# Mutating a nanobody against an AMP-dependent synthetase/ligase domain-containing protein

Our target was an AMP-dependent synthetase/ligase domain-containing protein from Acidobacteriota.

Target sequence: MREVKNLMADDLISTIYRERIRAARTRRFDLNAVAKASSIIIMHTLLGIELKIGRCRILCPDLTTAKYLSVFARLGVQTVAVPYDITQISRLAEDLDSSFSKMLLLTASLSTDHGERILKRAVNALIKDQRDEINSIGSGPAVPQFNQNTKQRRPQNS

Starting nanobody, numbered sequentially rather than by antibody convention: QVQLVETGGGLVQPGGSLKLSCAASGSSFSNFLMGWYRQAPGKQRELVATMASSGYKLSEDSVKGRFTISRDNAKNTVYLQMNSLKPEDTAVYYCNALREVADFPSYWGQGTQVTVSS

Backbone model:
Amino acid sequence: MREVKNLMADDLISTIYRERIRAARTRRFDLNAVAKASSIIIMHTLLGIELKIGRCRILCPDLTTAKYLSVFARLGVQTVAVPYDITQISRLAEDLDSSFSKMLLLTASLSTDHGERILKRAVNALIKDQRDEINSIGSGPAVPQFNQNTKQRRPQNS
Amino acid sequence: QVQLVETGGGLVQPGGSLKLSCAASGSSFSNFLMGWYRQAPGKQRELVATMASSGYKLSEDSVKGRFTISRDNAKNTVYLQMNSLKPEDTAVYYCNALREVADFPSYWGQGTQVTVSS
Repeated sequence: MREVKNLMADDLISTIYRERIRAARTRRFDLNAVAKASSIIIMHTLLGIELKIGRCRILCPDLTTAKYLSVFARLGVQTVAVPYDITQISRLAEDLDSSFSKMLLLTASLSTDHGERILKRAVNALIKDQRDEINSIGSGPAVPQFNQNTKQRRPQNS
Repeated sequence: QVQLVETGGGLVQPGGSLKLSCAASGSSFSNFLMGWYRQAPGKQRELVATMASSGYKLSEDSVKGRFTISRDNAKNTVYLQMNSLKPEDTAVYYCNALREVADFPSYWGQGTQVTVSS
């Protein structure tokens, strides 16, 4: 696990989240995801774009946001910060998906001398590590906070 | 449940080429990391090449430039094109599918023998 994180360096999902996502204007999004979902599917329905996480369905604002959220659903993150800027979301979604894939590939490569059980354990440990780091960093408010003396804060709403 | 069937192995002279195929059934390729591994007699199974559902791929240094992994999602099939084969490439080649979600179960094929000899 530690060697994979060292090889990943700035490509880690938690690093992208801390340095690129939480550095932007973001809002909180509740995935309400279950850990270890059996499937993660983006669907085009009569209601719009839905992200299915196992048996749960989440209406997404658009396809780009659904792709972004799907990476965090794979980590089992339940609440995540989402940038307001759709062009940032698009670039981040690609980088996040590549980061997840690289993490799996490096873990597989470094575990070839070990049994399949050790590989699965290493992957699950990395997933939990990344989830815990993202949860520790937090998702922020549902609406970006301003330092304004006259502005009323609205209750957080999904 | 995913079942994997490898084909395309055989006997080939040094410098020759083979193309291995691995057909998956029981589920679509979405959310699967597909890979080729090999095991020579008396050695542990080793990674040869992998390709994630995103298209990101990685090959072992000893086969870079000679082996190419590819996939055809419409056919649920992954391929390994092996060129410039050497005697040290002799092994049983296994296809592996690792689900990228849901506790990361993996599935293995039965293997196909590749023998590189004069």

Every structure and outcome here came from computation, and no affinity was measured.

## Step 1: T50→I/Y56→N

We began in the binder's CDR2, where T50 rested on target L105 and Y56 on target K102. The predicted effect of T50→I/Y56→N on binding was neutral. Isoleucine kept the L105 contact, while asparagine only grazed target D97 and S98. New CDR3 contacts may have offset the lost ring.

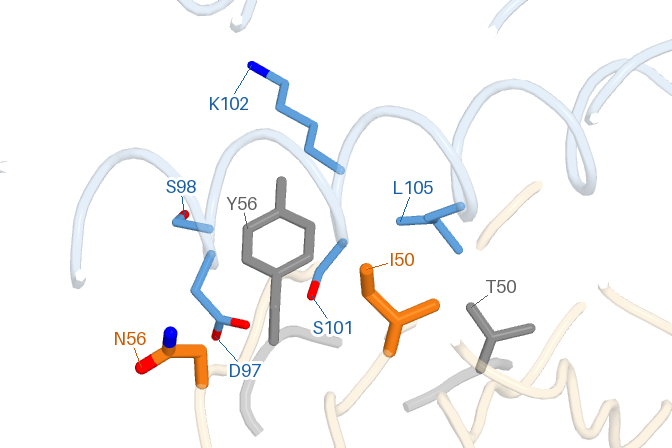
T50→I/Y56→N near target D97, S98, K102 and L105, with old side chains gray, new ones orange and target residues blue. Dashes in these pictures mark polar contacts in a single prediction; the description keeps to bonds found in a majority of the models.

## Step 2: K57→T

Next door, binder K57 had no lasting contact with the target. Following K57→T, modelled binding was unaltered. Threonine found no partner either, which probably explained the result.

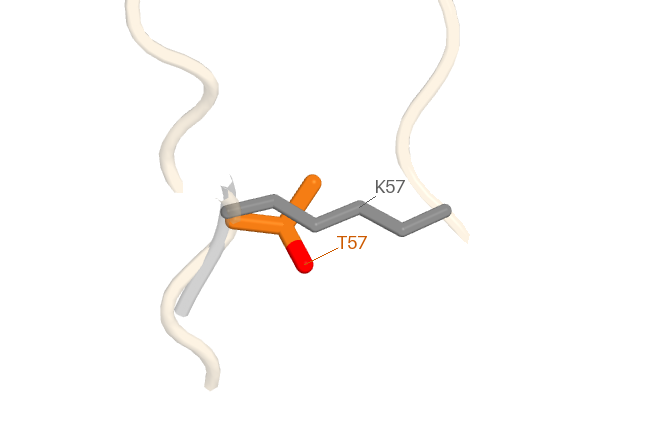
K57→T, with the old binder laid onto the new pose and no target residue close enough to draw.

## Step 3: L33→F

Over in CDR1, L33 lay against target L104 and L105. In the L33→F variant, predicted binding was about as strong as in the running best. The ring kept both leucines and reached target S101, but binder F104 lost target N124, perhaps an even trade.

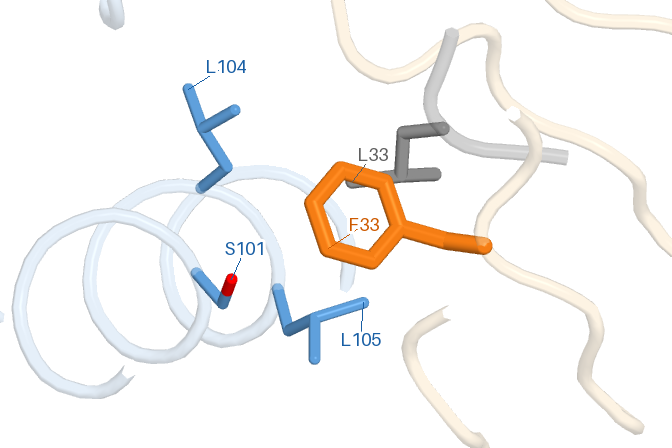
L33→F beside target S101, L104 and L105.

## Step 4: T50→Y/S54→N

Back in CDR2, T50 touched target L105, and S54 hydrogen-bonded to target S101. The T50→Y/S54→N variant was predicted to bind about as strongly as the running best. Tyrosine met target A108 instead, and asparagine preserved the hydrogen bond, so both seemed adequate substitutes.

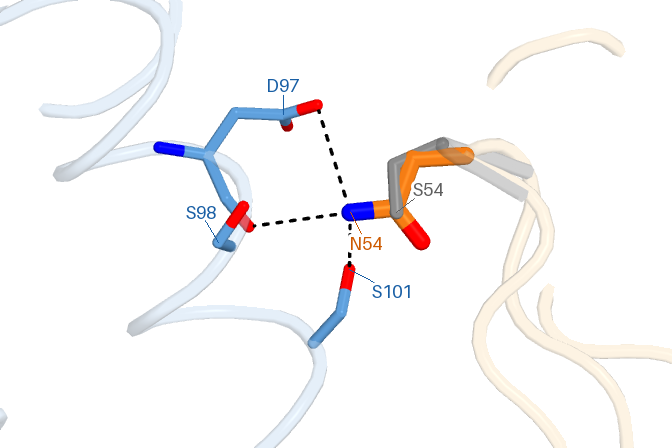
S54→N beside target D97, S98 and S101.

## Step 5: L58→V/D103→E

Binder L58 leaned on target L105, while D103, in CDR3, brushed target N124. The computed effect of L58→V/D103→E on binding was detrimental. The variant could not be placed reliably. Valine may have been too short or glutamate too long, but we could not separate them.

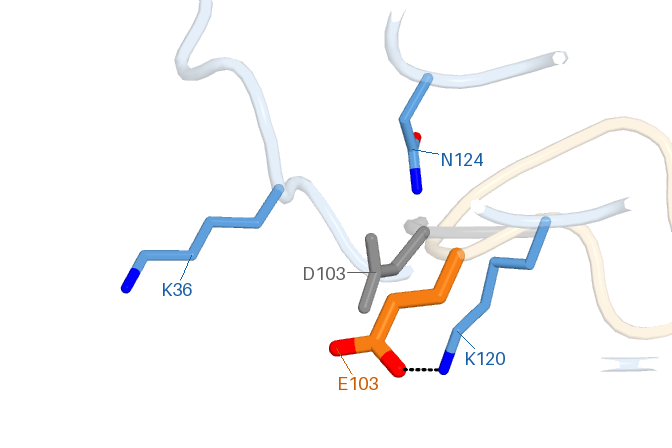
D103→E with target K36, K120 and N124.

## Step 6: S106→F

Further along CDR3, S106 only skimmed target E116. Following S106→F, predicted binding was essentially unchanged. Phenylalanine settled against target A108 and L119, with a backbone hydrogen bond to E116. Why these added contacts brought no gain was unclear.

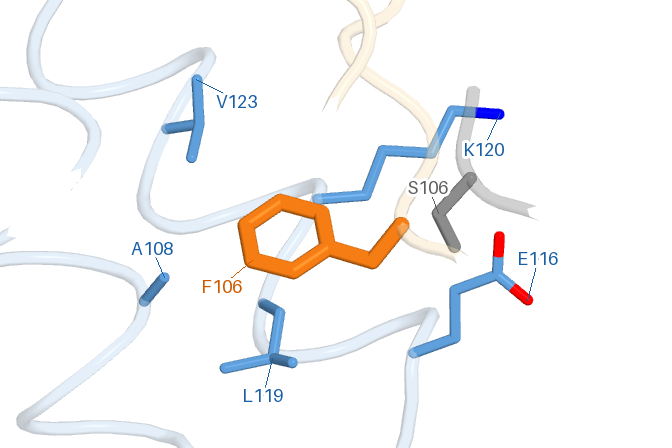
S106→F among target A108, E116 and L119.

## Step 7: A52→V/S54→A

Two CDR2 residues shared target S101: A52 sat against it and S54 hydrogen-bonded to it. In the A52→V/S54→A variant, modelled binding was weaker than in the running best. No dependable pose emerged. Valine might have crowded the target helix, or alanine's lack of a hydroxyl might have mattered.

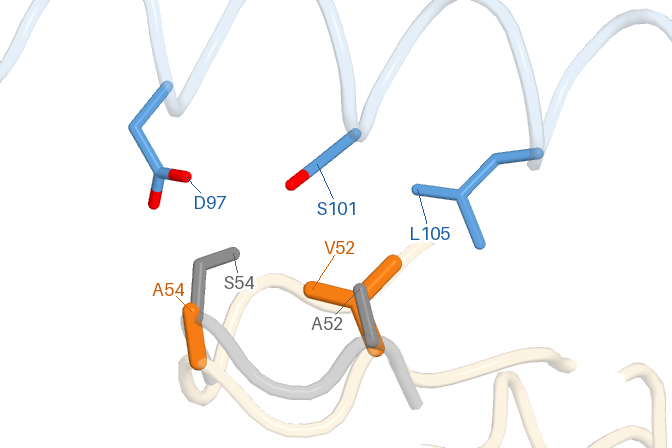
A52→V/S54→A with target D97, S101 and L105.

## Step 8: R99→D/S106→G

In CDR3, R99 hydrogen-bonded to the backbone of target S38, and S106 lay at the edge of target E116. The R99→D/S106→G variant was expected to bind less strongly than the running best. Its placement was uncertain. Aspartate's side chain could not donate that bond, and glycine may have loosened the loop.

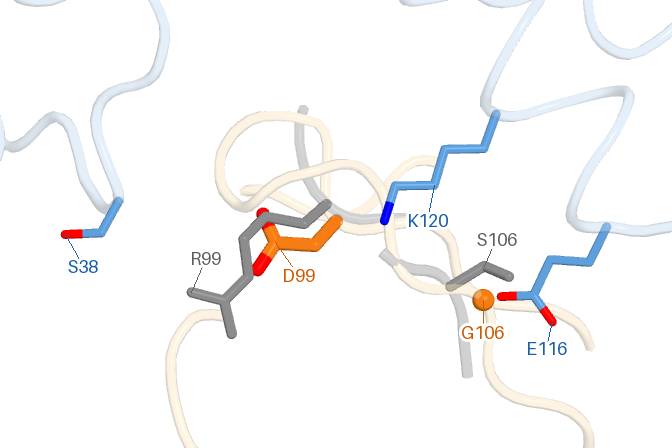
R99→D/S106→G with target S38, E116 and K120.

## Step 9: N31→V

Binder N31, in CDR1, made glancing contact with target I40. The predicted effect of N31→V on binding was neutral. Valine made no steady contact, suggesting a peripheral position.

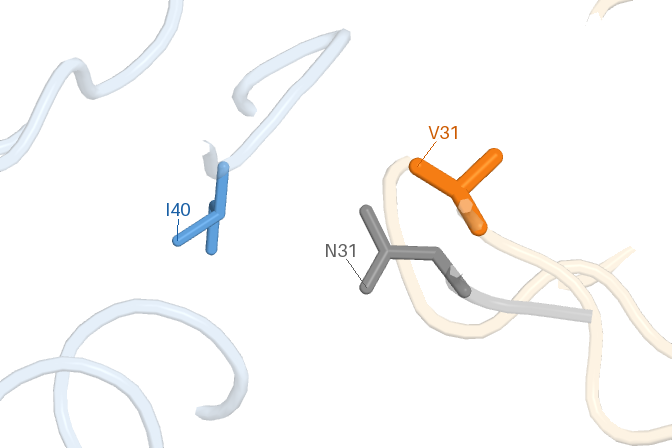
N31→V near target I40.

## Step 10: F29→I/L98→R

Our running best was still the starting design, where neither F29 in CDR1 nor L98 in CDR3 steadily touched the target. Following F29→I/L98→R, predicted binding was greatly enhanced, and both mutations were carried forward.

R98 formed a salt bridge with target E116, and binder E100 gained a hydrogen bond to target S101. Pairing opposite charges was the likeliest reason, although I29, still without a contact, could have helped indirectly.

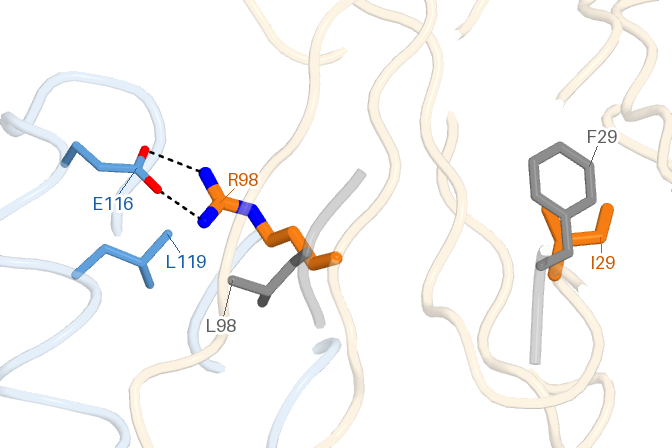
F29→I/L98→R with target E116 and L119.

## Step 11: R98→Y/R99→D

Binder R98 now paired with target E116, while R99 scarcely reached target S38. In the R98→Y/R99→D variant, computed binding was far weaker than in the running best. We had no trustworthy pose, but removing two positive charges and adding a negative one plausibly suited the acidic E116 poorly.

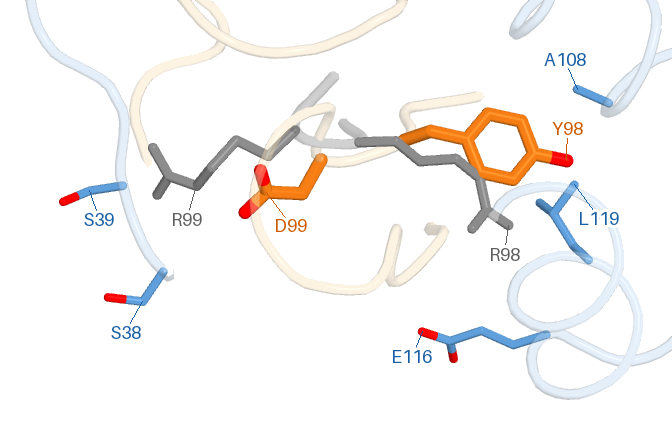
R98→Y/R99→D with target S38, S39 and E116.

## Step 12: K57→T

Binder K57 still lacked a steady partner. This time, the K57→T variant was predicted to bind more strongly than the running best, and replaced it. Threonine just grazed target L105, and binder E100 gained contact with target F100, which hardly explained the gain. Recall that this mutation had been neutral earlier: its background evidently mattered.

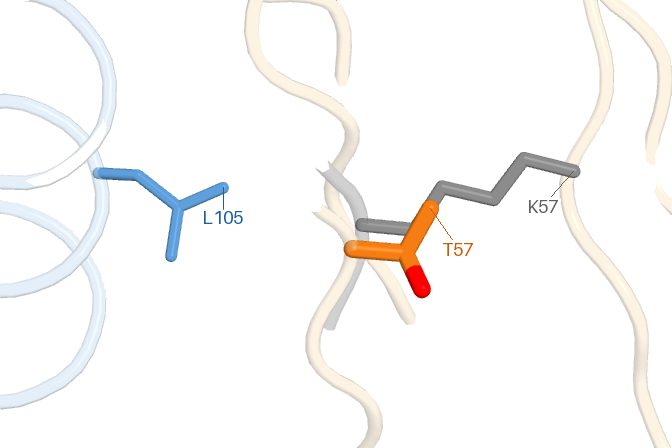
K57→T beside target L105.

## Step 13: R98→L/P105→R

In CDR3, R98 held its bridge to target E116, and P105 lightly touched target K120. The predicted effect of R98→L/P105→R on binding was severely detrimental. Leucine met target L104 and R105 took over the bridge, but the pose shifted, and binder A52 lost target S101 and L105. The bridge's geometry may have mattered, as may proline's stiffening of the loop.

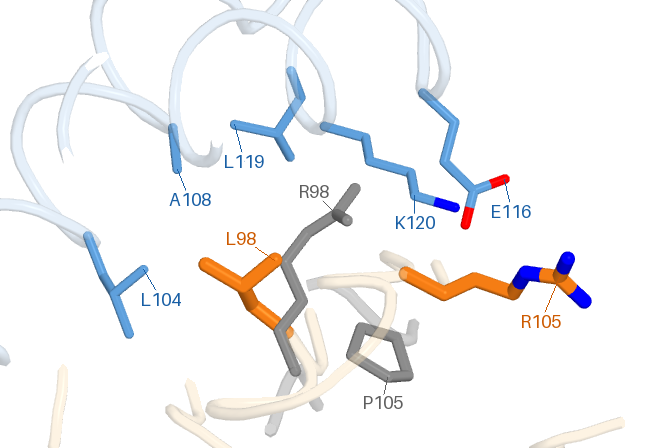
R98→L/P105→R with target L104, E116 and K120.

## Step 14: D103→H

Binder D103 made backbone hydrogen bonds with target K120 and N124, plus another hydrogen bond to N124. Following D103→H, modelled binding was reduced. Histidine kept the N124 bonds and touched target K36 but lost the K120 bond, perhaps because its ring displaced the loop.

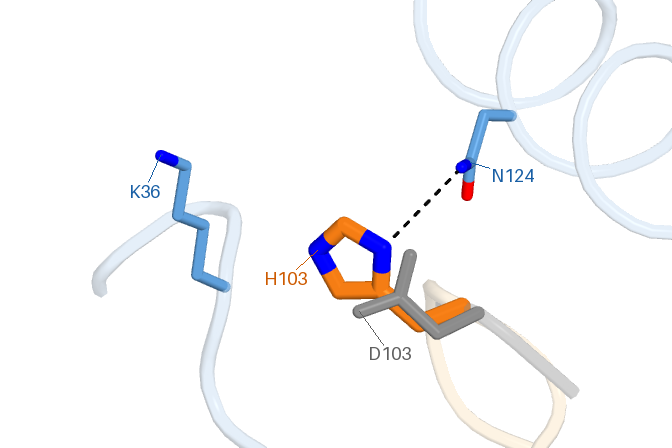
D103→H beside target K36 and N124.

## Step 15: D103→N

The same binder aspartate, bonded to target K120 and N124, next became asparagine. In the D103→N variant, predicted binding roughly matched that of the running best. The hydrogen bonds all survived, suggesting that shape and hydrogen bonding counted for more here than charge.

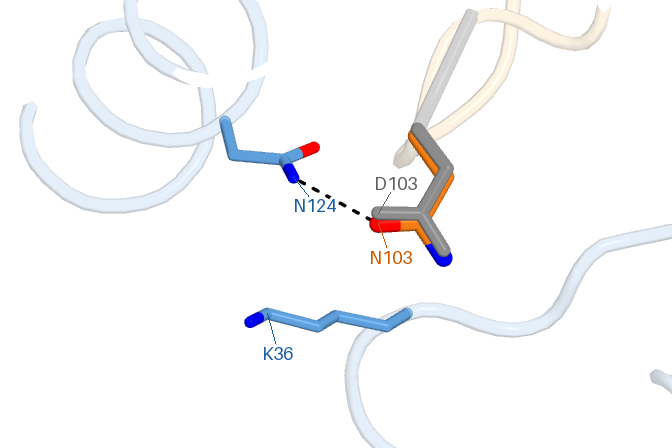
D103→N beside target K36 and N124.

## Step 16: L33→V/F104→W

Binder L33 touched target L104 and L105, while binder F104 nestled among target L104, A108, L119 and V123. The L33→V/F104→W variant was predicted to bind far less strongly than the running best. No convincing pose was found. Tryptophan may have overfilled this hydrophobic patch, or valine fallen short of the leucines.

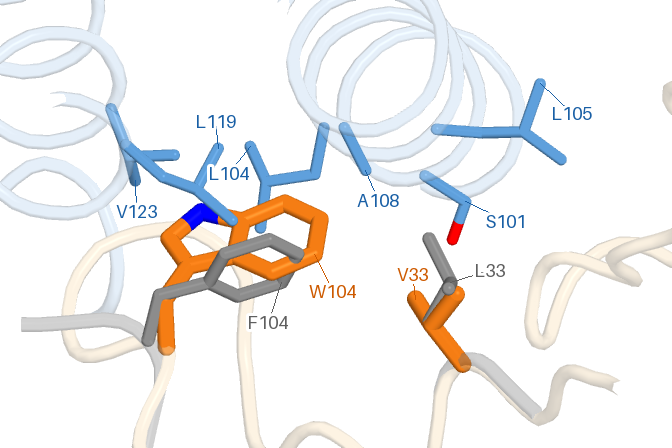
L33→V/F104→W laid onto the earlier design's pose, with target L104, L105, L119 and V123.

## Step 17: F104→Y/S106→T

Binder F104 occupied that same patch, with S106 brushing target E116 and K120. The computed effect of F104→Y/S106→T on binding was favorable, and both mutations were kept.

Tyrosine lay against target L104, L119, K120 and V123, while threonine remained marginal. Elsewhere, some packing was lost, but binder S54 bonded to target S101 and binder W108 reached E116. A ring with a polar tip may have suited a greasy patch bordered by lysine, though neither mutation was tried alone.

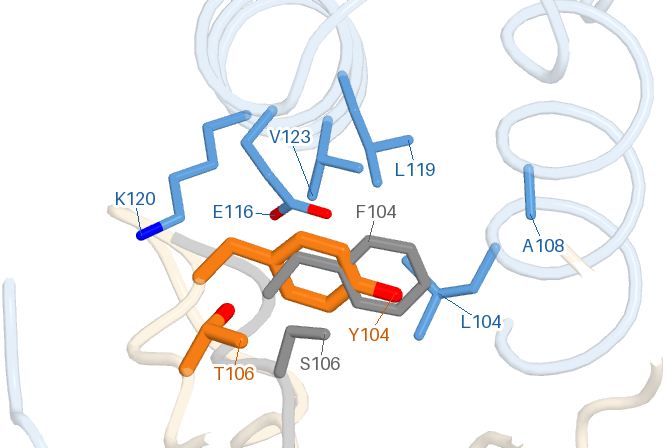
F104→Y/S106→T among target L104, E116, L119, K120 and V123.

## Step 18: T50→I/Y104→Q

Binder T50 now only skimmed target L105, while Y104 covered the patch around target L119 and V123. Following T50→I/Y104→Q, predicted binding was sharply reduced. Isoleucine rested on L105, but glutamine turned to target S38, and binder R98 lost its salt bridge. Since T50→I had been tolerated in an earlier pair, losing the ring was the likelier cause.

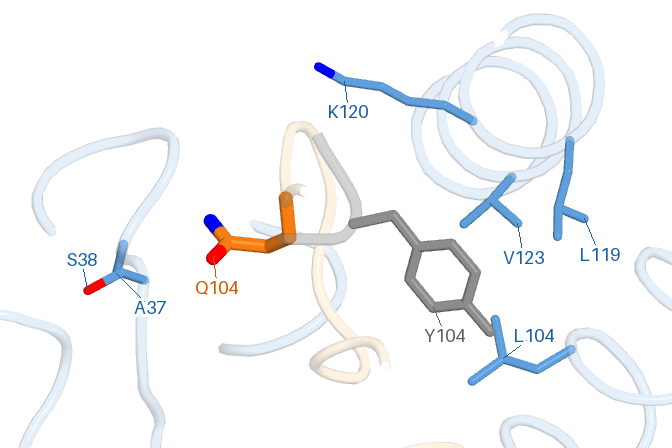
Y104→Q with target S38, L104, L119 and V123.

## What the target wanted

The overall best came from step 17 and carried F29→I/K57→T/L98→R/F104→Y/S106→T. It was predicted to bind far better than the start, through a confidently modelled interface.

Final sequence: QVQLVETGGGLVQPGGSLKLSCAASGSSISNFLMGWYRQAPGKQRELVATMASSGYTLSEDSVKGRFTISRDNAKNTVYLQMNSLKPEDTAVYYCNARREVADYPTYWGQGTQVTVSS

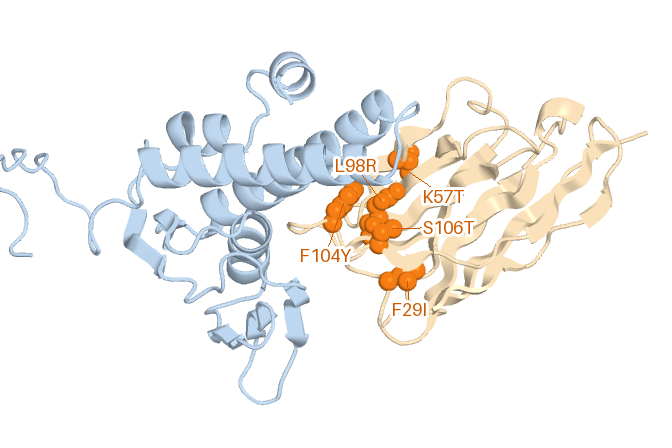
The final complex, with the target pale blue, the binder pale orange and side chains that differ from the start as orange spheres.

So what should you take away? In the binder's CDR3, the predictions favored arginine at 98, facing target E116, and tyrosine or phenylalanine at 104, on the helical patch of target L104, L119 and V123. They also favored aspartate or asparagine at 103, hydrogen-bonded to target N124. Binder E100 formed a salt bridge with target R74 but was never varied.

Around that core, they favored leucine or phenylalanine at binder position 33, leucine at 58, threonine at 57 in the later background, and a small residue at 52 with a hydrogen-bonding one at 54, both facing target S101.

They disfavored histidine at binder position 103, along with variants that replaced R98, put aspartate at 99 or glutamate at 103, or placed tryptophan or glutamine at 104. Only the histidine was tested alone, so the other warnings remained inferences from paired mutations.